Nanobody design against glycerol dehydrogenase

The target is glycerol dehydrogenase from Lactobacillaceae: MVDYNLLLSTPHNFFVAGIGDTLAKWYEMDGITRDKVDQLKAYGQLSRAAAKTIQKILFKDAEQALADLDAGRDTPAFEAVADTIIGLAGEVGGFGGIDGRAAGAHATHNGLSYLPETHAILHGSKVAYGILVQLAETGDDTEIRNLIPFYEKIGLPLNLEDLHVTDQVDEKIKQVAEFAAKPDETFILVDPTLTPAKVADAMTKVEQVTSEPAA

The starting nanobody, numbered sequentially along its chain, is: QVQLQESGGGLVQAGGSLTLSCAVSGLTSRNYVVGWFRQAPGKEREFVAAIKFRSGSTYYTDSVKGRFTISRDNAKNTVFLQMNSLKPEDTAVYYCAATPAVYLGNYYDRNSYLYWGQGTQVTVSS

This is the structural model for those sequences.
């Protein structure tokens, strides 16, 4: 049972990071399972359906929920997003097993966390950037573009400048990519042929796609 | 080096209008929030309005809703506060503040903002 009055005291950036971390449940689950949907057992099917439901609720209600949080208002939109962050994210992990745990978004977050300039940025905000890197690595550029307005509205980082990575960028991309592509990280669950070069190319593509003019 | 420069303050009669400007320089990310705060003599600095620079989303304290409008010019990294129907209680030094969105705890909390301007005086006479 979610205590909505307690959650209304959540700082804005913590709630934004919660949205980002929770949104990753869909993109990571989809990255791992999109080519094997017919092979998923019953709980895996339920986990994937829960992850898709997360995406739908967050796209529908996240902007309004943040406005309601900032105003101290307990509303249906706020409650839907709060339930999604607290409850539905856990269902994906609980029923999905390895398929519902983590993938490219979290692996990219883990690589970013070694850059001192990102230490004050919350986990879920770095994970949200990692969603874009995973999508670039799998060639899902259209979905990156679909996410841009959503990230802009709620204040999620779209690029390395938003993560305060502004100097020695090529070297830092290589560093993050080496970490994210490690065999004991989870990005390889999305692409068994993953290499550090593929992740670095994906990060470069994110910079290119997110720098395009709107319109 | 991040710098904020306010302009547009002055003396105005009750019922009148002023437009304040805040020029933001030195921030490389466009994912930041600009807030306006004000401080009357002997009082604490209080929140007036804020805007997410990238999206244009706006927030206001209750006492200025309907009278003040915050806006931005994407091309020039400039934020404006249009103040209409001014009252003597609006008299204060107005400060522009900014912070990267990833660090923002609460729009109304001055401690959430990392960078501050020098302030511009607004005086509303009866």
């Amino acid at each position: 049972m979610v205590d909505y009055n307690l959650l209304l005291s959540t700082p804005h950036n913590f709630f934004v990071a919660g949205i980002g971390d929770t949104l990753a449940k869909w993109y990571e689950m989809d990255g791992i399972t999109r080519d094997k949907v017919d092979q998923l057992k019953a709980y895996g099917q339920l986990s994937r359906a829960a992850a898709k439901t997360i995406q739908k609720i967050l796209f529908k209600d996240a902007e309004q929920a943040l406005a309601d949080l900032d105003a101290g208002r307990d509303t249906p939109a706020f409650e839907a997003v709060a339930d999604t962050i607290i409850g539905l994210a856990g269902e994906v992990g609980g029923f999905g097993g390895i398929d519902g745990r983590a993938a490219g978004a979290h692996a990219t977050h883990n690589g970013l966390s070694y850059l001192p300039e990102t230490h004050a940025i919350l986990h879920g905000s770095k994970v949200a950037y990692g969603i874009l890197v995973q999508l670039a690595e799998t060639g899902d550029d259209t979905e990156i573009r679909n996410l841009i307005p959503f990230y802009e509205k709620i204040g999620l980082p779209l690029n390395l400048e938003d993560l305060h990575v502004t100097d020695q960028v090529d070297e830092k991309i290589k560093q993050v990519a080496e970490f994210a592509a490690k065999p004991d990280e989870t990005f390889i669950l999305v692409d068994p042929t993953l290499t550090p070069a593929k992740v670095a190319d994906a990060m470069t593509k994110v910079e290119q796609v997110t720098s395009e003019p709107a319109a | 080096q991040v710098q904020l420069q306010e302009s547009g303050g002055g003396l105005v009669q009750a019922g009148g209008s002023l437009t304040l400007s805040c020029a933001v320089s030195g921030l490389t990310s466009r994912n930041y929030v600009v807030g306006w705060f004000r401080q009357a003599p002997g009082k604490e600095r209080e929140f007036v309005a804020a805007i997410k620079f990238r999206s244009g989303s706006t927030y206001y304290t209750d006492s200025v809703k309907g009278r003040f409008t915050i806006s931005r010019d994407n091309a020039k990294n400039t934020v404006f506060l249009q103040m209409n129907s001014l009252k003597p209680e609006d008299t204060a030094v107005y400060y522009c503040a900014a912070t990267p969105a990833v660090y923002l705890g609460n729009y109304y909390d001055r401690n959430s903002y990392l960078y501050w301007g020098q302030g511009t005086q607004v005086t509303v006479s009866s």

All structures and effects on binding here are a prediction model's estimates, not measurements.

What happens when the binder receives Ser29Asp and Lys52Gly? Ser29, in CDR1, hydrogen-bonds to target Asp162, and Lys52, in CDR2, to the backbone of target Lys153 and Ile154. Predicted binding is far weaker, with no reliable placement of the binder. Aspartate may repel Asp162, while glycine has no side chain to reach the target backbone. The starting design remains the template, the best design so far.

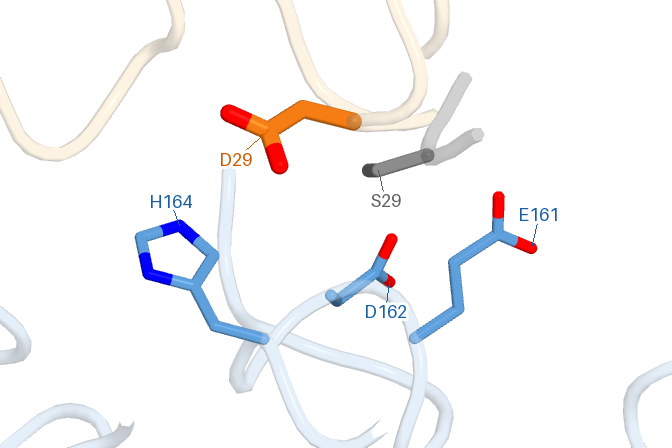
Ser29Asp near target Glu161, Asp162 and His164, with the old side chain gray, the new one orange and target residues blue. The close-ups each come from a single predicted structure, whose polar contacts are dashed; only those that persist from model to model count as bonds in the text.

How do Arg54Lys, Ser55Leu and Asn106Ser fare together? In CDR2, Arg54 forms a salt bridge with target Asp162 and rests against Glu152 and Leu158, while Ser55 grazes target Glu152 and Lys153. Asn106, in CDR3, brushes target His12. The mutant ranks much lower, and its position is uncertain. Lysine keeps the charge but may not reproduce arginine's broad, flat contact, and leucine could crowd the neighboring site.

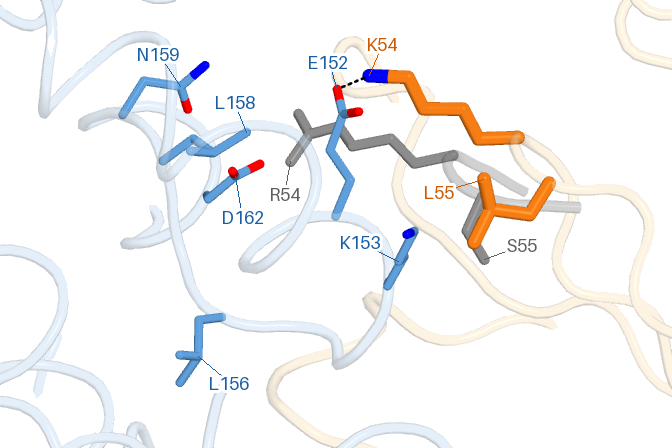
Arg54Lys and Ser55Leu near target Glu152, Lys153, Leu158 and Asp162.

What about Phe53Trp with Tyr108Glu? Phe53, in CDR2, has no consistent target contact, and Tyr108, in CDR3, only skims target Asp70. The predicted effect is positive, and this mutant becomes the template. Neither new side chain steadily touches the target, although binder Tyr59 gains a hydrogen bond to the Asp70 backbone. The benefit may be indirect, through loop shape.

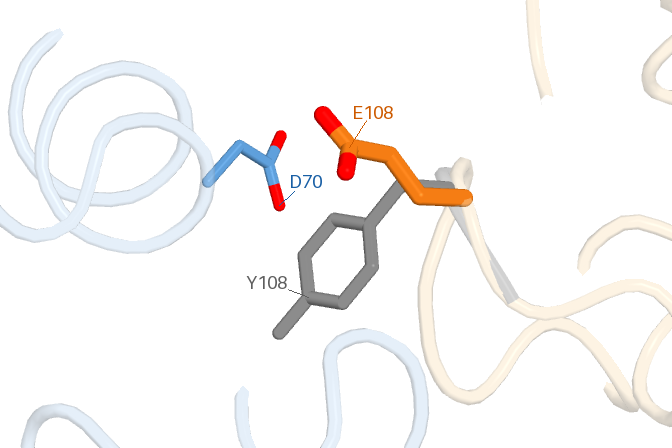
Tyr108Glu beside target Asp70.

Where does Ser55Ala, combined with the reversal Glu108Tyr, lead? Ser55 lightly touches target Glu152 and Lys153, and Glu108 has no steady partner. The calculation strongly disfavors the pair and finds no convincing arrangement. Since the starting design accommodated Tyr108, suspicion falls on the lost serine hydroxyl, though its slight contacts do not explain so large a drop.

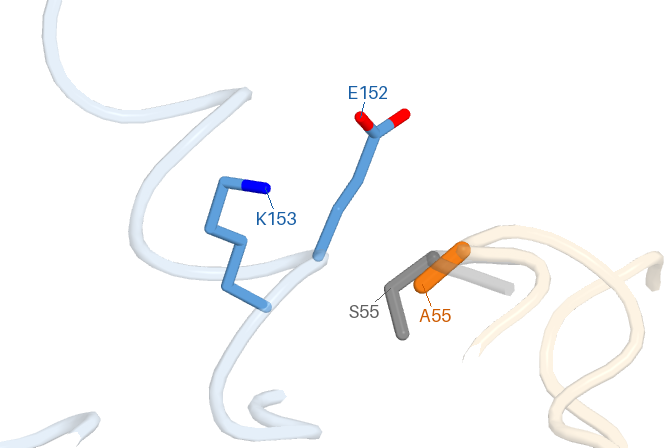
Ser55Ala near target Glu152 and Lys153.

What follows from Ser29Lys, Tyr103Asp and Gly105Gln? Ser29 contacts target Glu161 and Asp162. In CDR3, Tyr103 lies against target Ala120 and hydrogen-bonds to His164, while Gly105 makes a backbone-to-backbone hydrogen bond with target His12. These replacements are predicted to weaken binding greatly. The binder shifts, all three positions lose those interactions, and binder Asn31 leaves target Gly155 and Asp162. Binder Arg30 picks up a salt bridge to Asp162, apparently without compensating. A side chain at 105 may obstruct the close approach of the backbones.

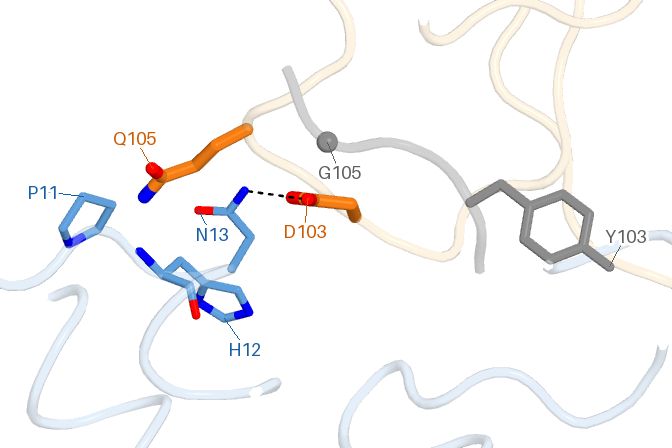
Tyr103Asp and Gly105Gln with target Pro11, His12 and Asn13.

How does Tyr103Asp behave alongside Lys52Ile and Glu108Tyr? Tyr103 contacts target Ala120 and His164, Lys52 hydrogen-bonds to target His12 and the backbone of Lys153 and Ile154, and Glu108 has no lasting contact. This mutant ranks higher and is the new template. Ile52 and Asp103 make only glancing contacts, but Tyr108 now rests on target Asp70 and Ala71. Binder Ser55 settles against target Glu152 and Lys153, and binder Ala101 against Gly155, while Tyr59 lets go of Asp70. Closer packing plausibly outweighs the lost hydrogen bonds, though no single replacement can take the credit.

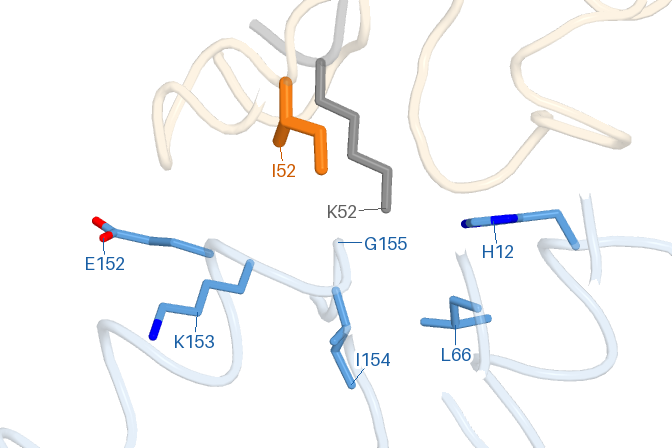
Lys52Ile near target His12, Glu152, Lys153, Ile154 and Gly155.

What do Asn31Pro and Ser55Arg do? Asn31, in CDR1, hydrogen-bonds to the backbone of target Gly155 and touches Asp162, while Ser55 sits against target Glu152 and Lys153. The predicted effect is strongly negative. The binder docks differently, with Pro31 making no steady contact and Arg55 forming a salt bridge to target Glu152 and reaching Ile148, Thr210, Glu212 and Ala214. Proline cannot donate asparagine's hydrogen bond, and arginine may be too long for the original fit.

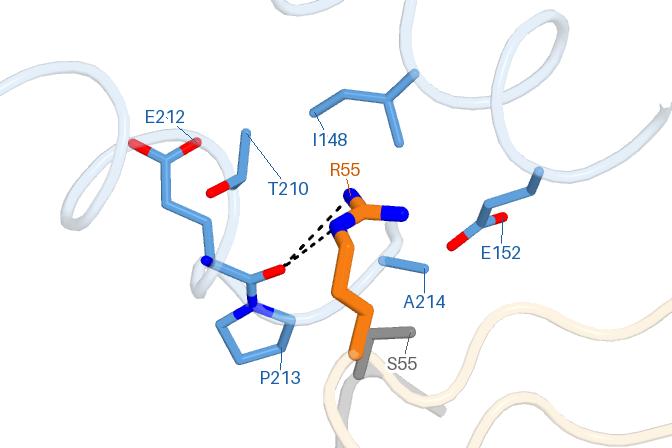
Ser55Arg with target Ile148, Glu152, Thr210, Glu212 and Ala214.

What is the effect of Leu104Thr and Asn106His in CDR3? Leu104 leans on target His12 and pairs its backbone with that of Asn13. Asn106 now lies against target Asp70 and hydrogen-bonds to its backbone. Predicted binding is much weaker. The binder moves, Thr104 loses steady contact, His106 meets target His12 instead of Asp70, and binder Asn31 loses its hold. Threonine is shorter and more polar than leucine, so it may cover His12 poorly.

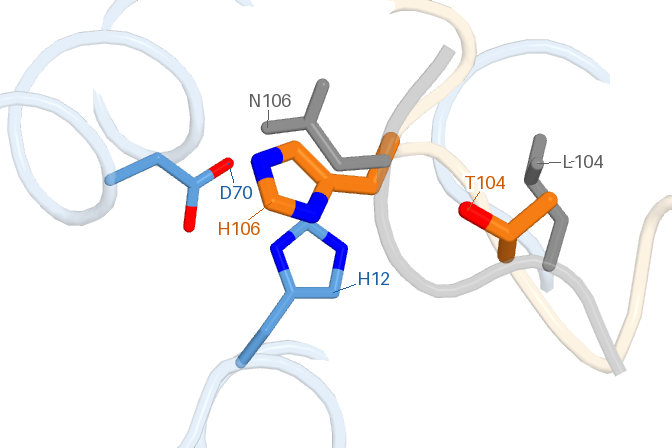
Leu104Thr and Asn106His near target His12 and Asp70.

And if the same stretch receives Gly105Asn and Asn106Val? The template uses these positions for hydrogen bonds to the backbones of target His12 and Asp70, respectively. This mutant ranks far lower and cannot be placed with confidence. Asparagine may crowd a spot suited to glycine, and valine has no polar side chain to offer Asp70.

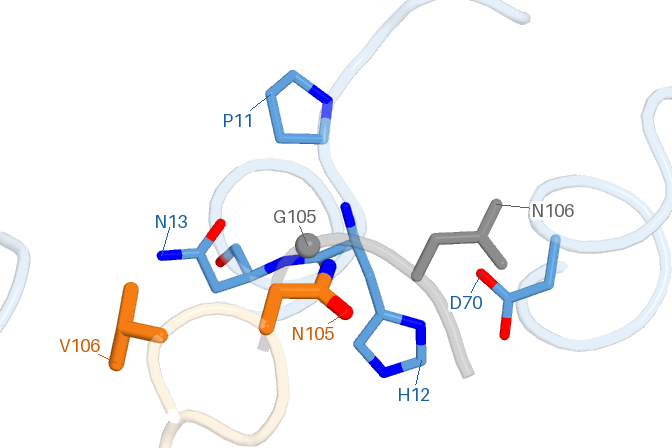
Gly105Asn and Asn106Val near target Pro11, His12, Asn13 and Asp70.

How does the calculation judge Ser29Thr with Arg54Asp? Both original residues engage target Asp162, Ser29 through a hydrogen bond and Arg54 through a salt bridge. The pair is heavily disfavored, leaving the binding geometry unresolved. Threonine keeps a hydroxyl, so the likelier cause is the negative charge introduced at 54, between target Glu152 and Asp162.

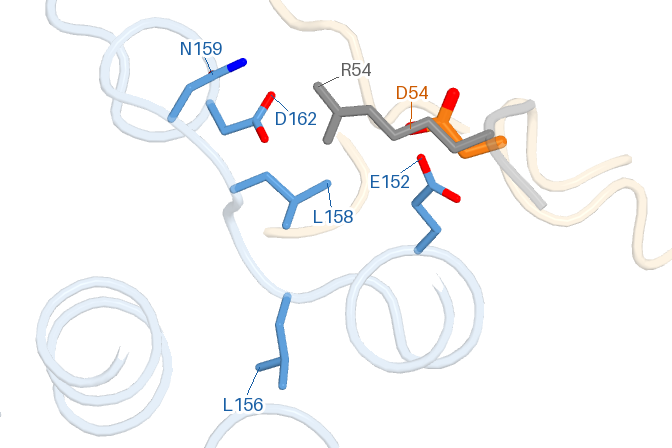
Arg54Asp near target Glu152, Leu158 and Asp162.

What comes of Thr28Asp and Val102Ala? Thr28, in CDR1, grazes target Glu161. Val102, in CDR3, touches target Ile121 and hydrogen-bonds through its backbone to Asn13. The combination is predicted to weaken binding sharply, and no dependable complex emerges. Asp28 could be repelled by Glu161, while alanine offers less nonpolar surface than valine.

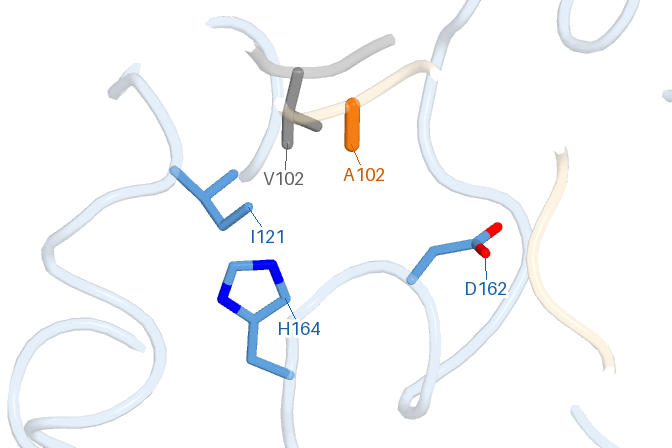
Val102Ala near target Ile121, Asp162 and His164.

What about two replacements with similar residues, Asn31Asp and Ser55Thr? Asn31 bonds to the backbone of target Gly155 beside Asp162, and Ser55 fits against target Glu152 and Lys153. The predicted effect is large and negative, with the docking left in doubt. Aspartate has asparagine's shape but lacks its hydrogen-bond donor and brings a negative charge near Asp162. Threonine's extra methyl may also fit poorly.

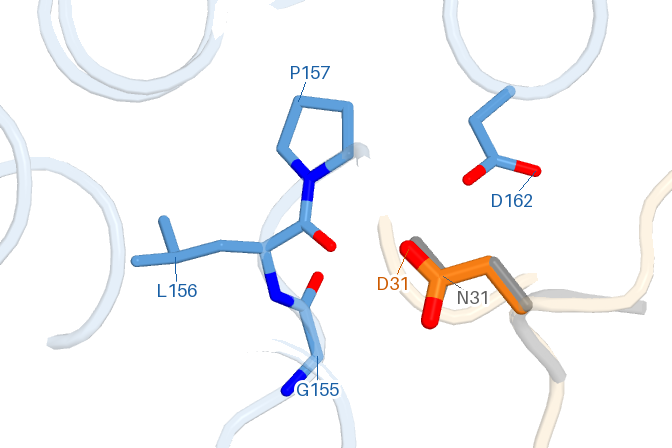
Asn31Asp near target Gly155, Pro157 and Asp162.

How do Asn31Thr and Tyr108Ile compare with the template? Asn31 holds target Gly155, and Tyr108 covers target Asp70 and Ala71. The mutant ranks much lower, without a well-defined placement. Threonine can donate a hydrogen bond but may be too short to reach, and isoleucine may not reproduce the ring's packing.

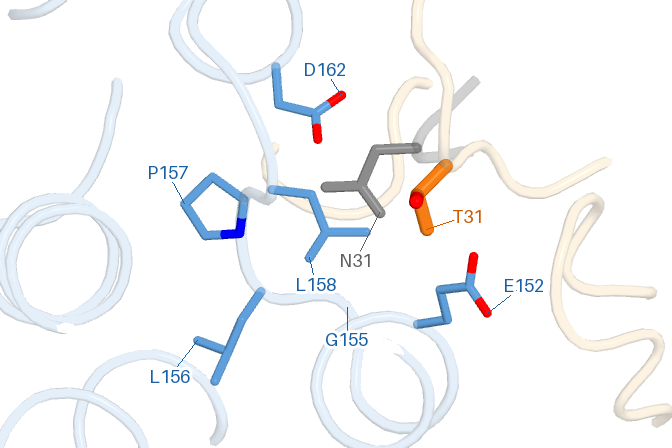
Asn31Thr near target Gly155, Pro157 and Asp162.

What happens with Ser29His and Ala101Leu? Ser29 touches target Glu161 and bonds to Asp162, while Ala101, in CDR3, sits against target Gly155. Predicted binding is far weaker, and the model cannot settle on an arrangement. Both replacements add bulk where small residues approach the target closely, so crowding is a plausible cause.

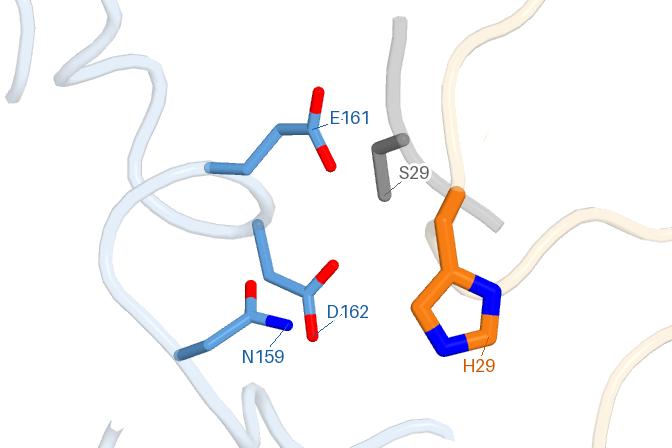
Ser29His near target Asn159, Glu161 and Asp162.

What do Thr99Val and Tyr107Leu bring to CDR3? Thr99 has no regular target contact. Tyr107 rests on target His12 and Asp70, and its backbone hydrogen-bonds to Asp70. The calculation favors this mutant, which becomes the template. Leu107 keeps both interactions with Asp70 but no longer lies against His12, Val99 stays off the target, and binder Val102 loses target Ile121. The contacts do not explain the gain, but the aromatic ring is evidently dispensable here.

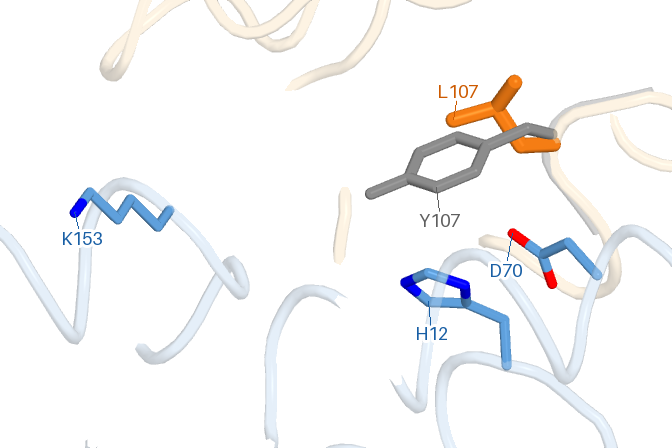
Tyr107Leu near target His12, Asp70 and Lys153.

How does the template respond to Tyr59Asn and Asn106Leu? Tyr59, in CDR2, now only brushes target Glu63 and Ala67, while Asn106 bonds to the backbone of target Asp70. The predicted effect is strongly negative. Asn59 skims target Asp70 and Ala71, and Leu106 leaves Asp70 to graze Ser9, Thr10 and Pro11. CDR3 gains contacts with target Ile121 and His164, but CDR2 loses some, including binder Ser57's hydrogen bond to target Glu63. Losing asparagine's polar anchor may unsettle the wider interface.

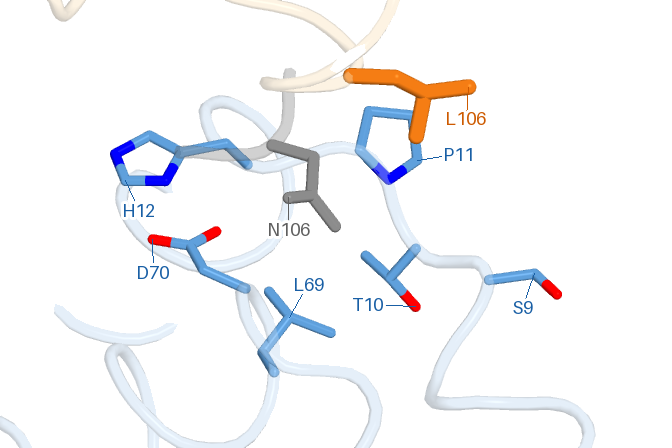
Asn106Leu near target Ser9, Thr10, Pro11 and Asp70.

The best design carries Lys52Ile, Phe53Trp, Thr99Val, Tyr103Asp and Tyr107Leu, with position 108 back at tyrosine. It ranks far above the start and has a confidently predicted interface: QVQLQESGGGLVQAGGSLTLSCAVSGLTSRNYVVGWFRQAPGKEREFVAAIIWRSGSTYYTDSVKGRFTISRDNAKNTVFLQMNSLKPEDTAVYYCAAVPAVDLGNLYDRNSYLYWGQGTQVTVSS

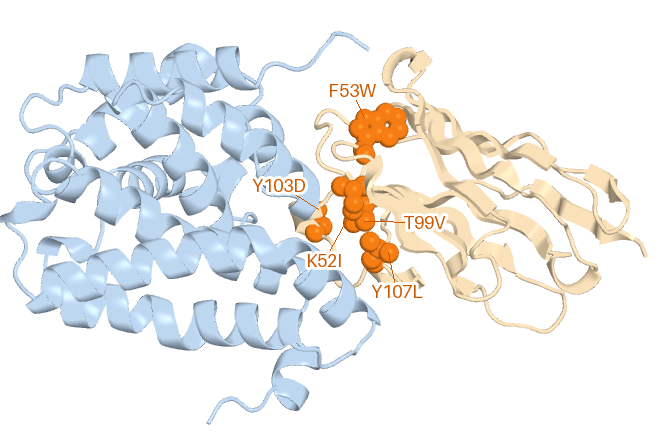
The final complex, with the target pale blue, the binder pale orange and side chains that differ from the start as orange spheres.

What does this target want from a binder? Every mutant combines replacements, so individual preferences are inferences. Around target Gly155 and Asp162, the predictions favor a small hydroxyl at binder position 29, a neutral amide at 31, arginine at 54 and a small side chain at 101. Binder Ser55 suits target Glu152 and Lys153, and Ser57 supplies a hydrogen bond to Glu63.

Along target His12 and Asn13, the predictions favor backbone hydrogen bonds from binder Val102, Leu104 and Gly105, with leucine covering His12 and glycine leaving room. At target Asp70 and Ala71, they favor binder Asn106 as a polar anchor, followed by Leu107 and Tyr108 for packing.

The calculation disfavors mutants that put acidic residues at binder positions 28, 29, 31 or 54, near the target's acidic patch, add bulk at 29, 55, 101 or 105, or replace Asn106. The predicted gains come with changes at other positions that leave these anchors in place.